Engineer: The target is a type II toxin-antitoxin system VapC family toxin from a Candidatus Bathyarchaeota archaeon: MERNEEIVVDASVVVKWFVEEEYSTEALKLRNDYVVRLIDVVAPALLPFEVLNALRYNPEFGEKDLKEVAEALMKYDLWLFPILGKLAERTIENALKYDITIYDSSYISLAEVEDKPLYTADEKLLMKLKGNFYAHHITEYKRKI

The starting design is a 69-residue minibinder: MKTLTREELREALRPLAARFVALEPIQTEEAFYEQYAIRREMRQLVADNGGTEEQFDEMYDLIAAARAQ

Predicted structure:
Amino acid sequence: MERNEEIVVDASVVVKWFVEEEYSTEALKLRNDYVVRLIDVVAPALLPFEVLNALRYNPEFGEKDLKEVAEALMKYDLWLFPILGKLAERTIENALKYDITIYDSSYISLAEVEDKPLYTADEKLLMKLKGNFYAHHITEYKRKI
Amino acid sequence: MKTLTREELREALRPLAARFVALEPIQTEEAFYEQYAIRREMRQLVADNGGTEEQFDEMYDLIAAARAQ
């Protein structure tokens, strides 16, 4: 990727920044590129809620750990989109088109509206998106330095 | 290649940072998308004129300085 490229991520990727599990190496590569300013990262404003909720049910994450995650998410300063205007309309259309939740639809819909790639580790979502041009598995993310 | 000097880049970024911060309290769809466009423009200016991590950090420092006003 060239410097200043913009990428959409979902909670399945961002959770892996805080916990070691399948595809953590790939997710951390993207996170590291963001930290050193090679890329910018955007997401729907739902993202921090989904990350905290996923980690809430991880027995290794107690109250202190979850508070630290919330603080880290704020410090990353990802650009977060509210569900407004054309994003809201596309989110509704895609949720019905792909038979997916509004939550899942918001990520692919942001990618479409802003003409940017979505990277996800959610393989069930990718199956439902039926090869959508914007949707990519996190293993497809390549650093271009 | 025509690139801005470090000082010229800082002076180009300063009014963009000020505008970005001025939009923060407005909280309308139009203000949100204008802030987003400004963020993209600032990042593109840095990328076109060196694109180092230090220069991006300086960009964010200008935004922080504008907030302190």

How does it sit?

Analyst: The structures and binding changes here are all predictions, not measurements. The binder's second helix lays Phe32 and Tyr36 against target Trp79 and Phe81, while its Arg39, Arg40 and Arg43 pair with target acids. The third helix covers target Val36 and Arg37. Each step modifies the parent sequence, meaning the best design so far.

Engineer: Binder loop residue Ile26 has no lasting contact; Tyr36 hydrogen-bonds to target Glu6 beside those aromatics. Does the Ile26→Asp, Tyr36→Lys variant bind less well than the parent sequence?

Analyst: Yes, far less well in the prediction, with no reliable placement. Lysine may be a poor replacement for a flat ring here, though Asp26 could contribute.

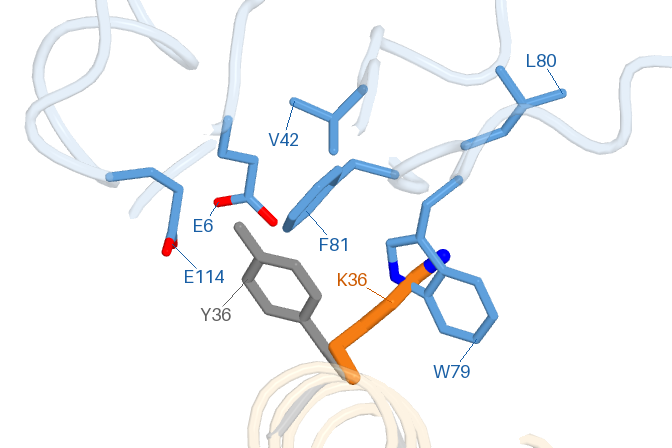
Tyr36→Lys overlaid on the earlier pose near target Glu6, Trp79 and Phe81, with the old side chain gray, the new orange and target residues blue. The close-ups each come from a single predicted structure, whose polar contacts are dashed; the text counts only contacts that most of the models share.

Engineer: Glu29 touches target Leu84, Arg39 and Arg43 form salt bridges with target Asp40, and Asp57 pairs with target Arg37. How would binding shift with Glu29→Leu, Arg39→Gln, Arg43→Lys and Asp57→Asn?

Analyst: It would likely weaken greatly, and no dependable complex emerges. Disturbing several charge pairs together may explain it.

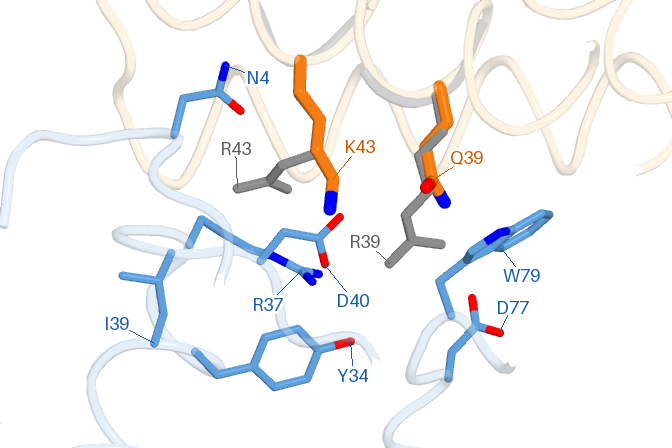
Arg43→Lys and Arg39→Gln overlaid on the earlier pose near target Asp40 and Trp79.

Engineer: Phe56 rests on target Arg3 and Arg37. Is Phe56→Leu favourable alongside Glu29→Lys, Arg39→Leu and Arg43→Val?

Analyst: No, it is predicted to be highly unfavourable, leaving the pose uncertain. Leucine and valine cannot supply the arginines' polar bonds, which may matter.

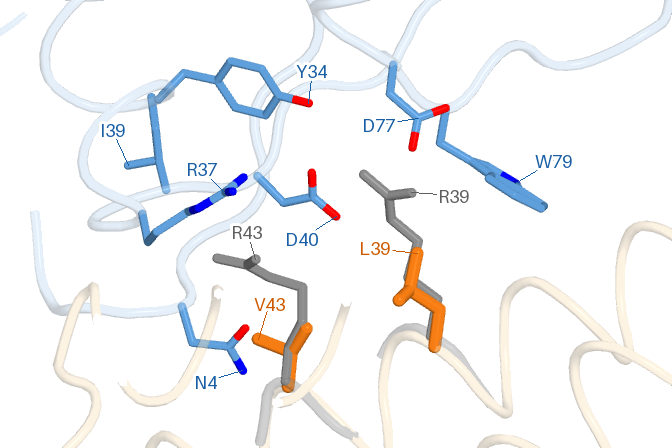
Arg43→Val and Arg39→Leu overlaid on the earlier pose near target Arg37 and Asp40.

Engineer: Phe20, in the first helix, shares target Trp79 with Tyr36. Does the Phe20→Leu, Tyr36→His variant bind less well?

Analyst: Yes, predicted binding falls. His36 keeps the hydrogen bond to target Glu6, but Leu20 only grazes target Trp79. Two smaller side chains probably cover this patch less fully.

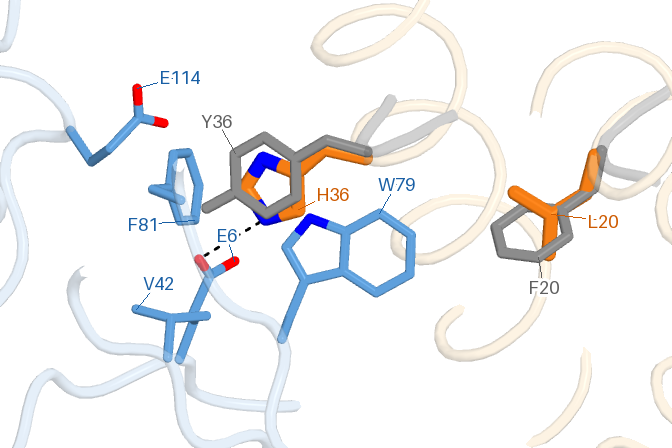
Tyr36→His and Phe20→Leu near target Glu6, Trp79 and Phe81.

Engineer: Tyr33 touches target Phe81, and the backbone of loop residue Gly51 hydrogen-bonds to target Arg3. What would Tyr33→Ser with Gly51→Asp do?

Analyst: Binding would likely weaken. Neither replacement holds a contact. Serine may be too short, and aspartate may distort a turn suited to glycine.

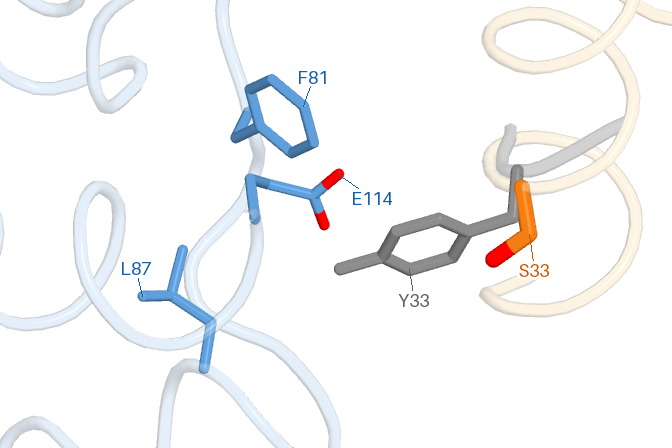
Tyr33→Ser near target Phe81 and Glu114.

Engineer: Ala47, in the second helix, just brushes target Asn4. Is Ala47→Arg with Tyr36→His favourable?

Analyst: Yes, the prediction is favourable, and this becomes the parent sequence. Arg47 and Arg43 both form salt bridges with target Glu5, though Arg43 gives up its bridge to target Asp40. His36 sits as it did in the losing Leu20 variant, so Arg47's reach and charge are the likelier help.

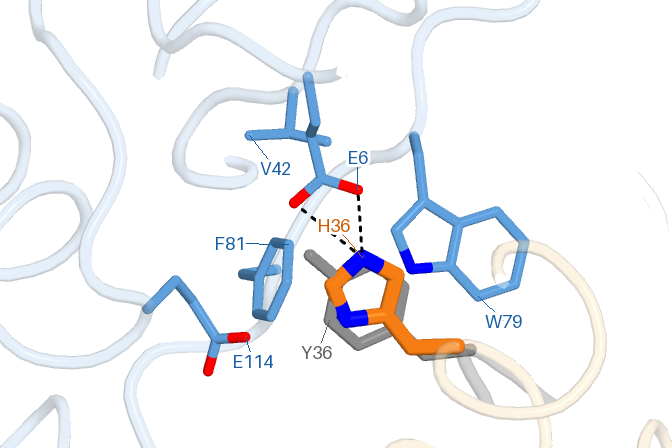
Tyr36→His near target Glu6, Trp79 and Phe81.

Engineer: Gln35 lies against target Trp79. Does binding suffer with Gln35→Arg and Ile26→Leu, plus the reversions His36→Tyr and Arg47→Ala?

Analyst: Yes, computed binding drops sharply. Arg35 and Tyr36 still meet target Trp79, but both bridges to target Glu5 vanish, plausibly the main cost.

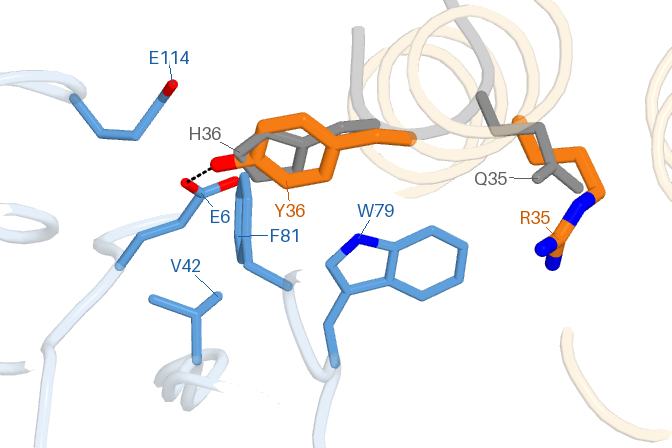
His36→Tyr and Gln35→Arg near target Glu6 and Trp79.

Engineer: Phe32 nestles against target Trp79, Leu80, Phe81 and Pro82, while Tyr33 meets target Phe81 and Lys86. How would binding shift with Phe32→Tyr and Tyr33→Phe?

Analyst: It would likely weaken greatly, with no trustworthy pose. An added hydroxyl may not suit Phe32's nonpolar surroundings, though removing Tyr33's could also matter.

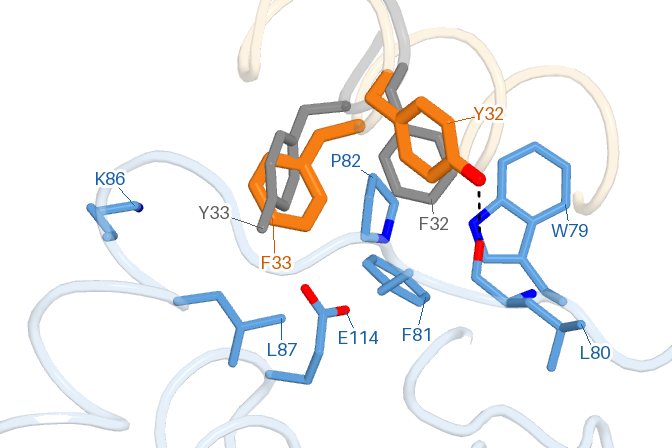
Phe32→Tyr and Tyr33→Phe near target Trp79, Phe81 and Pro82.

Engineer: Phe20, His36 and Arg39 all touch target Trp79, and Tyr60 leans on target Arg37. Are Phe20→Glu, His36→Met, Arg39→Phe and Tyr60→Asp favourable together?

Analyst: No, they are modelled as very unfavourable, and the binder finds no clear seat. Trading aromatic packing for acids while removing polar partners probably costs too much.

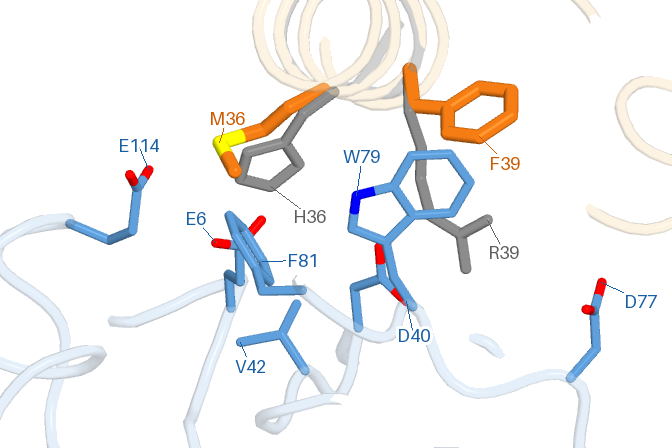
Arg39→Phe and His36→Met overlaid on the earlier pose near target Glu6, Asp40 and Trp79.

Engineer: Glu29 now only skims the target around Leu84, while Arg39 still bridges to target Asp40. Does the Glu29→Asp, Arg39→His variant bind less well?

Analyst: Yes, much less well by prediction, with its placement unresolved. I suspect His39, being shorter and mostly uncharged, cannot maintain the salt bridge.

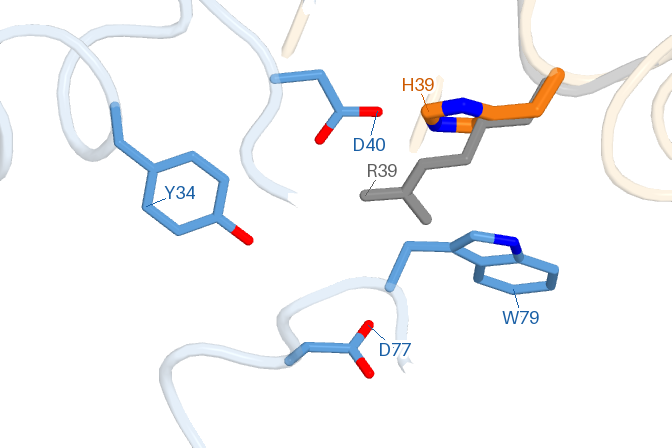
Arg39→His overlaid on the earlier pose near target Asp40, Asp77 and Trp79.

Engineer: With Phe32 on the aromatic patch and Phe56 on target Arg37, what would Phe32→Val and Phe56→His do?

Analyst: Binding is expected to weaken. His56 still meets target Arg37, but Val32 reaches only target Pro82, suggesting it is too small. Arg43 also loses target Glu5.

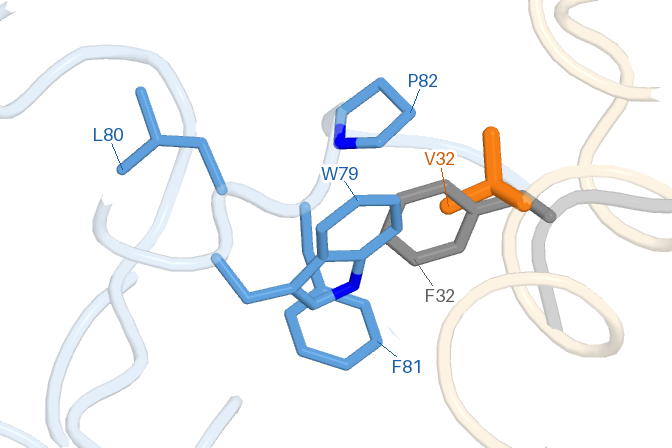
Phe32→Val near target Trp79, Leu80, Phe81 and Pro82.

Engineer: Is Phe32→Glu, at that same patch, favourable with Arg47→Lys, at the bridge to target Glu5?

Analyst: No, the prediction is strongly unfavourable and gives no credible pose. Putting charge against a nonpolar surface is the likelier problem, though the two effects are not separated.

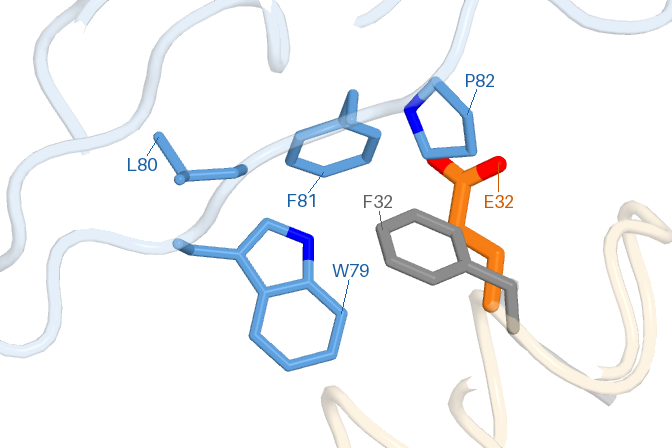
Phe32→Glu near target Trp79, Leu80, Phe81 and Pro82.

Engineer: Gln35 touches target Trp79, and third-helix Glu53 touches target Val36. Does the Gln35→Arg, Glu53→Thr variant bind less well?

Analyst: No, it is predicted to bind better, and both substitutions enter the parent sequence. Both positions keep their packing, and Thr53 adds a hydrogen bond to the backbone of target Val36. That bond may help, as may arginine's positive charge beside a tryptophan ring.

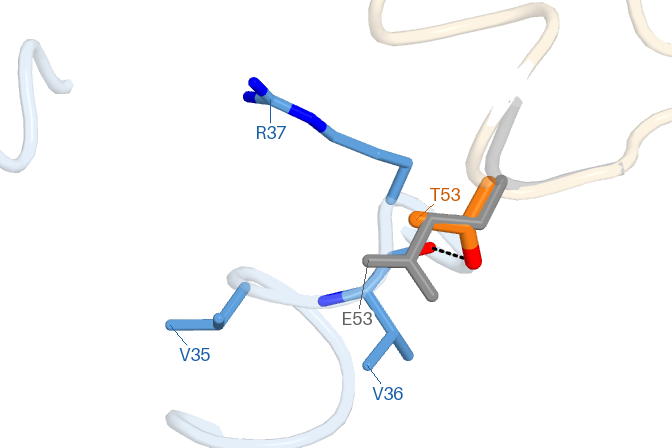
Glu53→Thr near target Val35, Val36 and Arg37.

Engineer: How would binding shift with Arg35→Gln and Thr53→Gln at those contacts, Arg47→Ala opposite target Glu5, and Thr3→Ile in a loop without a steady partner?

Analyst: It would likely weaken greatly. The backbone hydrogen bond goes, as do both bridges to target Glu5. This echoes the earlier loss with Ala47, suggesting that arginine matters there.

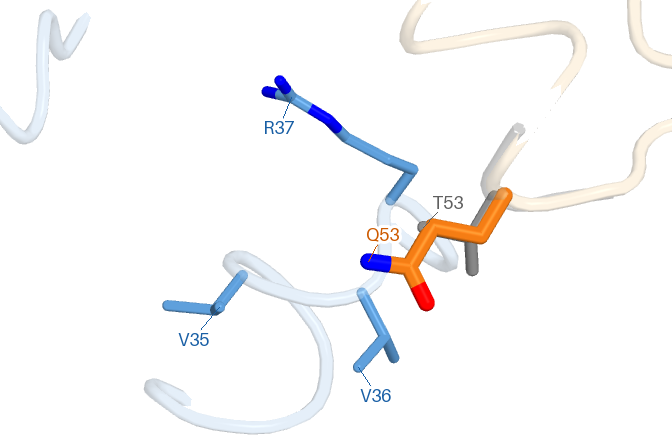
Thr53→Gln near target Val35, Val36 and Arg37.

Engineer: Arg43 bridges to target Glu5 and bonds to the backbone of target Arg37 and Ile39. Tyr33 touches target Phe81 and Lys86, Phe56 touches target Arg37, and Ala64 has no stable contact. Are Tyr33→Arg, Arg43→Leu, Phe56→Leu and Ala64→Asp favourable?

Analyst: Yes, predicted binding improves, and all four join the parent sequence. Arg33 forms a salt bridge with target Glu114, Leu43 rests on target Asp40, and Leu56 keeps target Arg37, while Asp64 stays unengaged. His36 and Arg39 gain hydrogen bonds to target Trp79 and Tyr34, respectively. These gains may outweigh losing Arg43's polar bonds, Thr53's contacts and Arg47's bridge to target Glu5, but the contacts alone do not settle why.

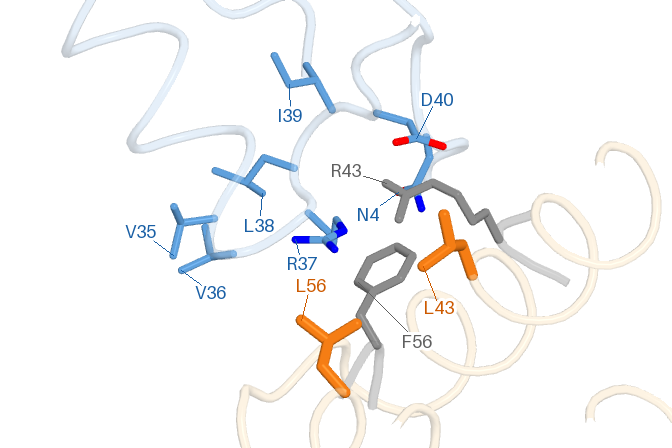
Arg43→Leu and Phe56→Leu near target Arg37, Ile39 and Asp40.

Engineer: Arg40 pairs with target Glu6 and Glu114, and Tyr60 now hydrogen-bonds to target Arg37 and Asp77. Does the Arg40→His, Tyr60→Phe variant bind less well?

Analyst: Yes, modelled binding is weaker. His40 manages only a hydrogen bond to target Glu6, and Phe60 scarcely reaches target Arg37. The missing charge, the missing hydroxyl or both could be responsible.

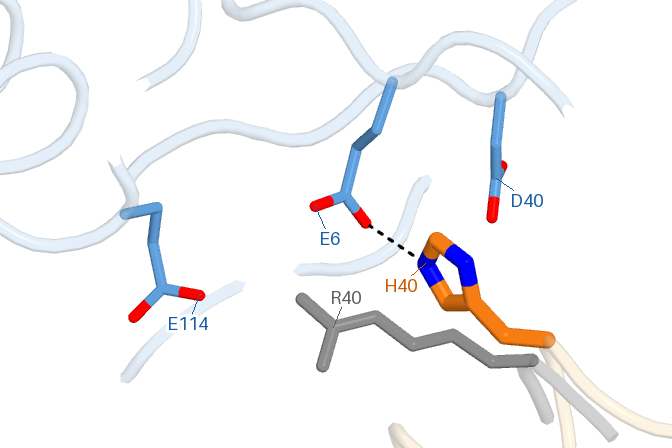
Arg40→His near target Glu6, Asp40 and Glu114.

Engineer: Which design is best overall?

Analyst: It carries Tyr33→Arg, Gln35→Arg, Tyr36→His, Arg43→Leu, Ala47→Arg, Glu53→Thr, Phe56→Leu and Ala64→Asp. Its interface is confidently modelled, and it is predicted to bind far better than the start: MKTLTREELREALRPLAARFVALEPIQTEEAFRERHAIRREMLQLVRDNGGTTEQLDEMYDLIDAARAQ

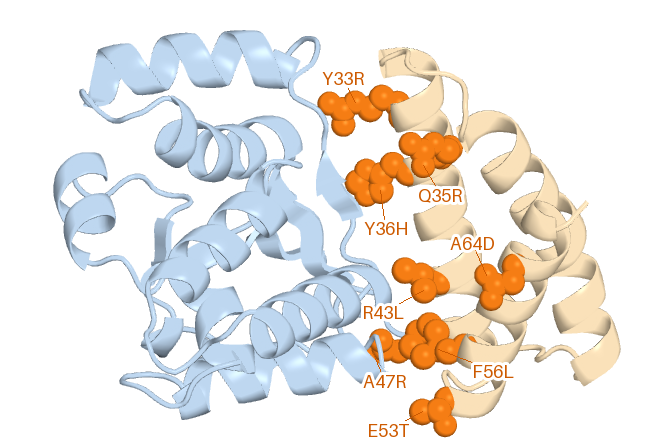
The final complex, with the target pale blue, the binder pale orange and side chains that differ from the start as orange spheres.

Engineer: What does this target want from a binder?

Analyst: Substitutions always came in groups, so individual roles are inferred. The predictions favour covering target Trp79 and Phe81 with rings, supplied by binder Phe20, Phe32 and a hydrogen-bonding His36, with Arg35 alongside. Around that core they favour arginines reaching acids: Arg39 to target Asp40 and Asp77, Arg40 to target Glu6 and Glu114, Arg33 to target Glu114, and Arg47 to target Glu5 or, in the best design, Glu2. Binder Tyr60 adds packing and hydrogen bonds at target Arg37 and Asp77, while positions 43 and 56 can accept leucine in this setting.

The predictions disfavour variants that shrink Phe20 or Phe32, make either more polar, or replace Arg39, Arg40 or Arg47. Even swaps that look conservative, such as exchanging phenylalanine and tyrosine, deserve caution at this interface.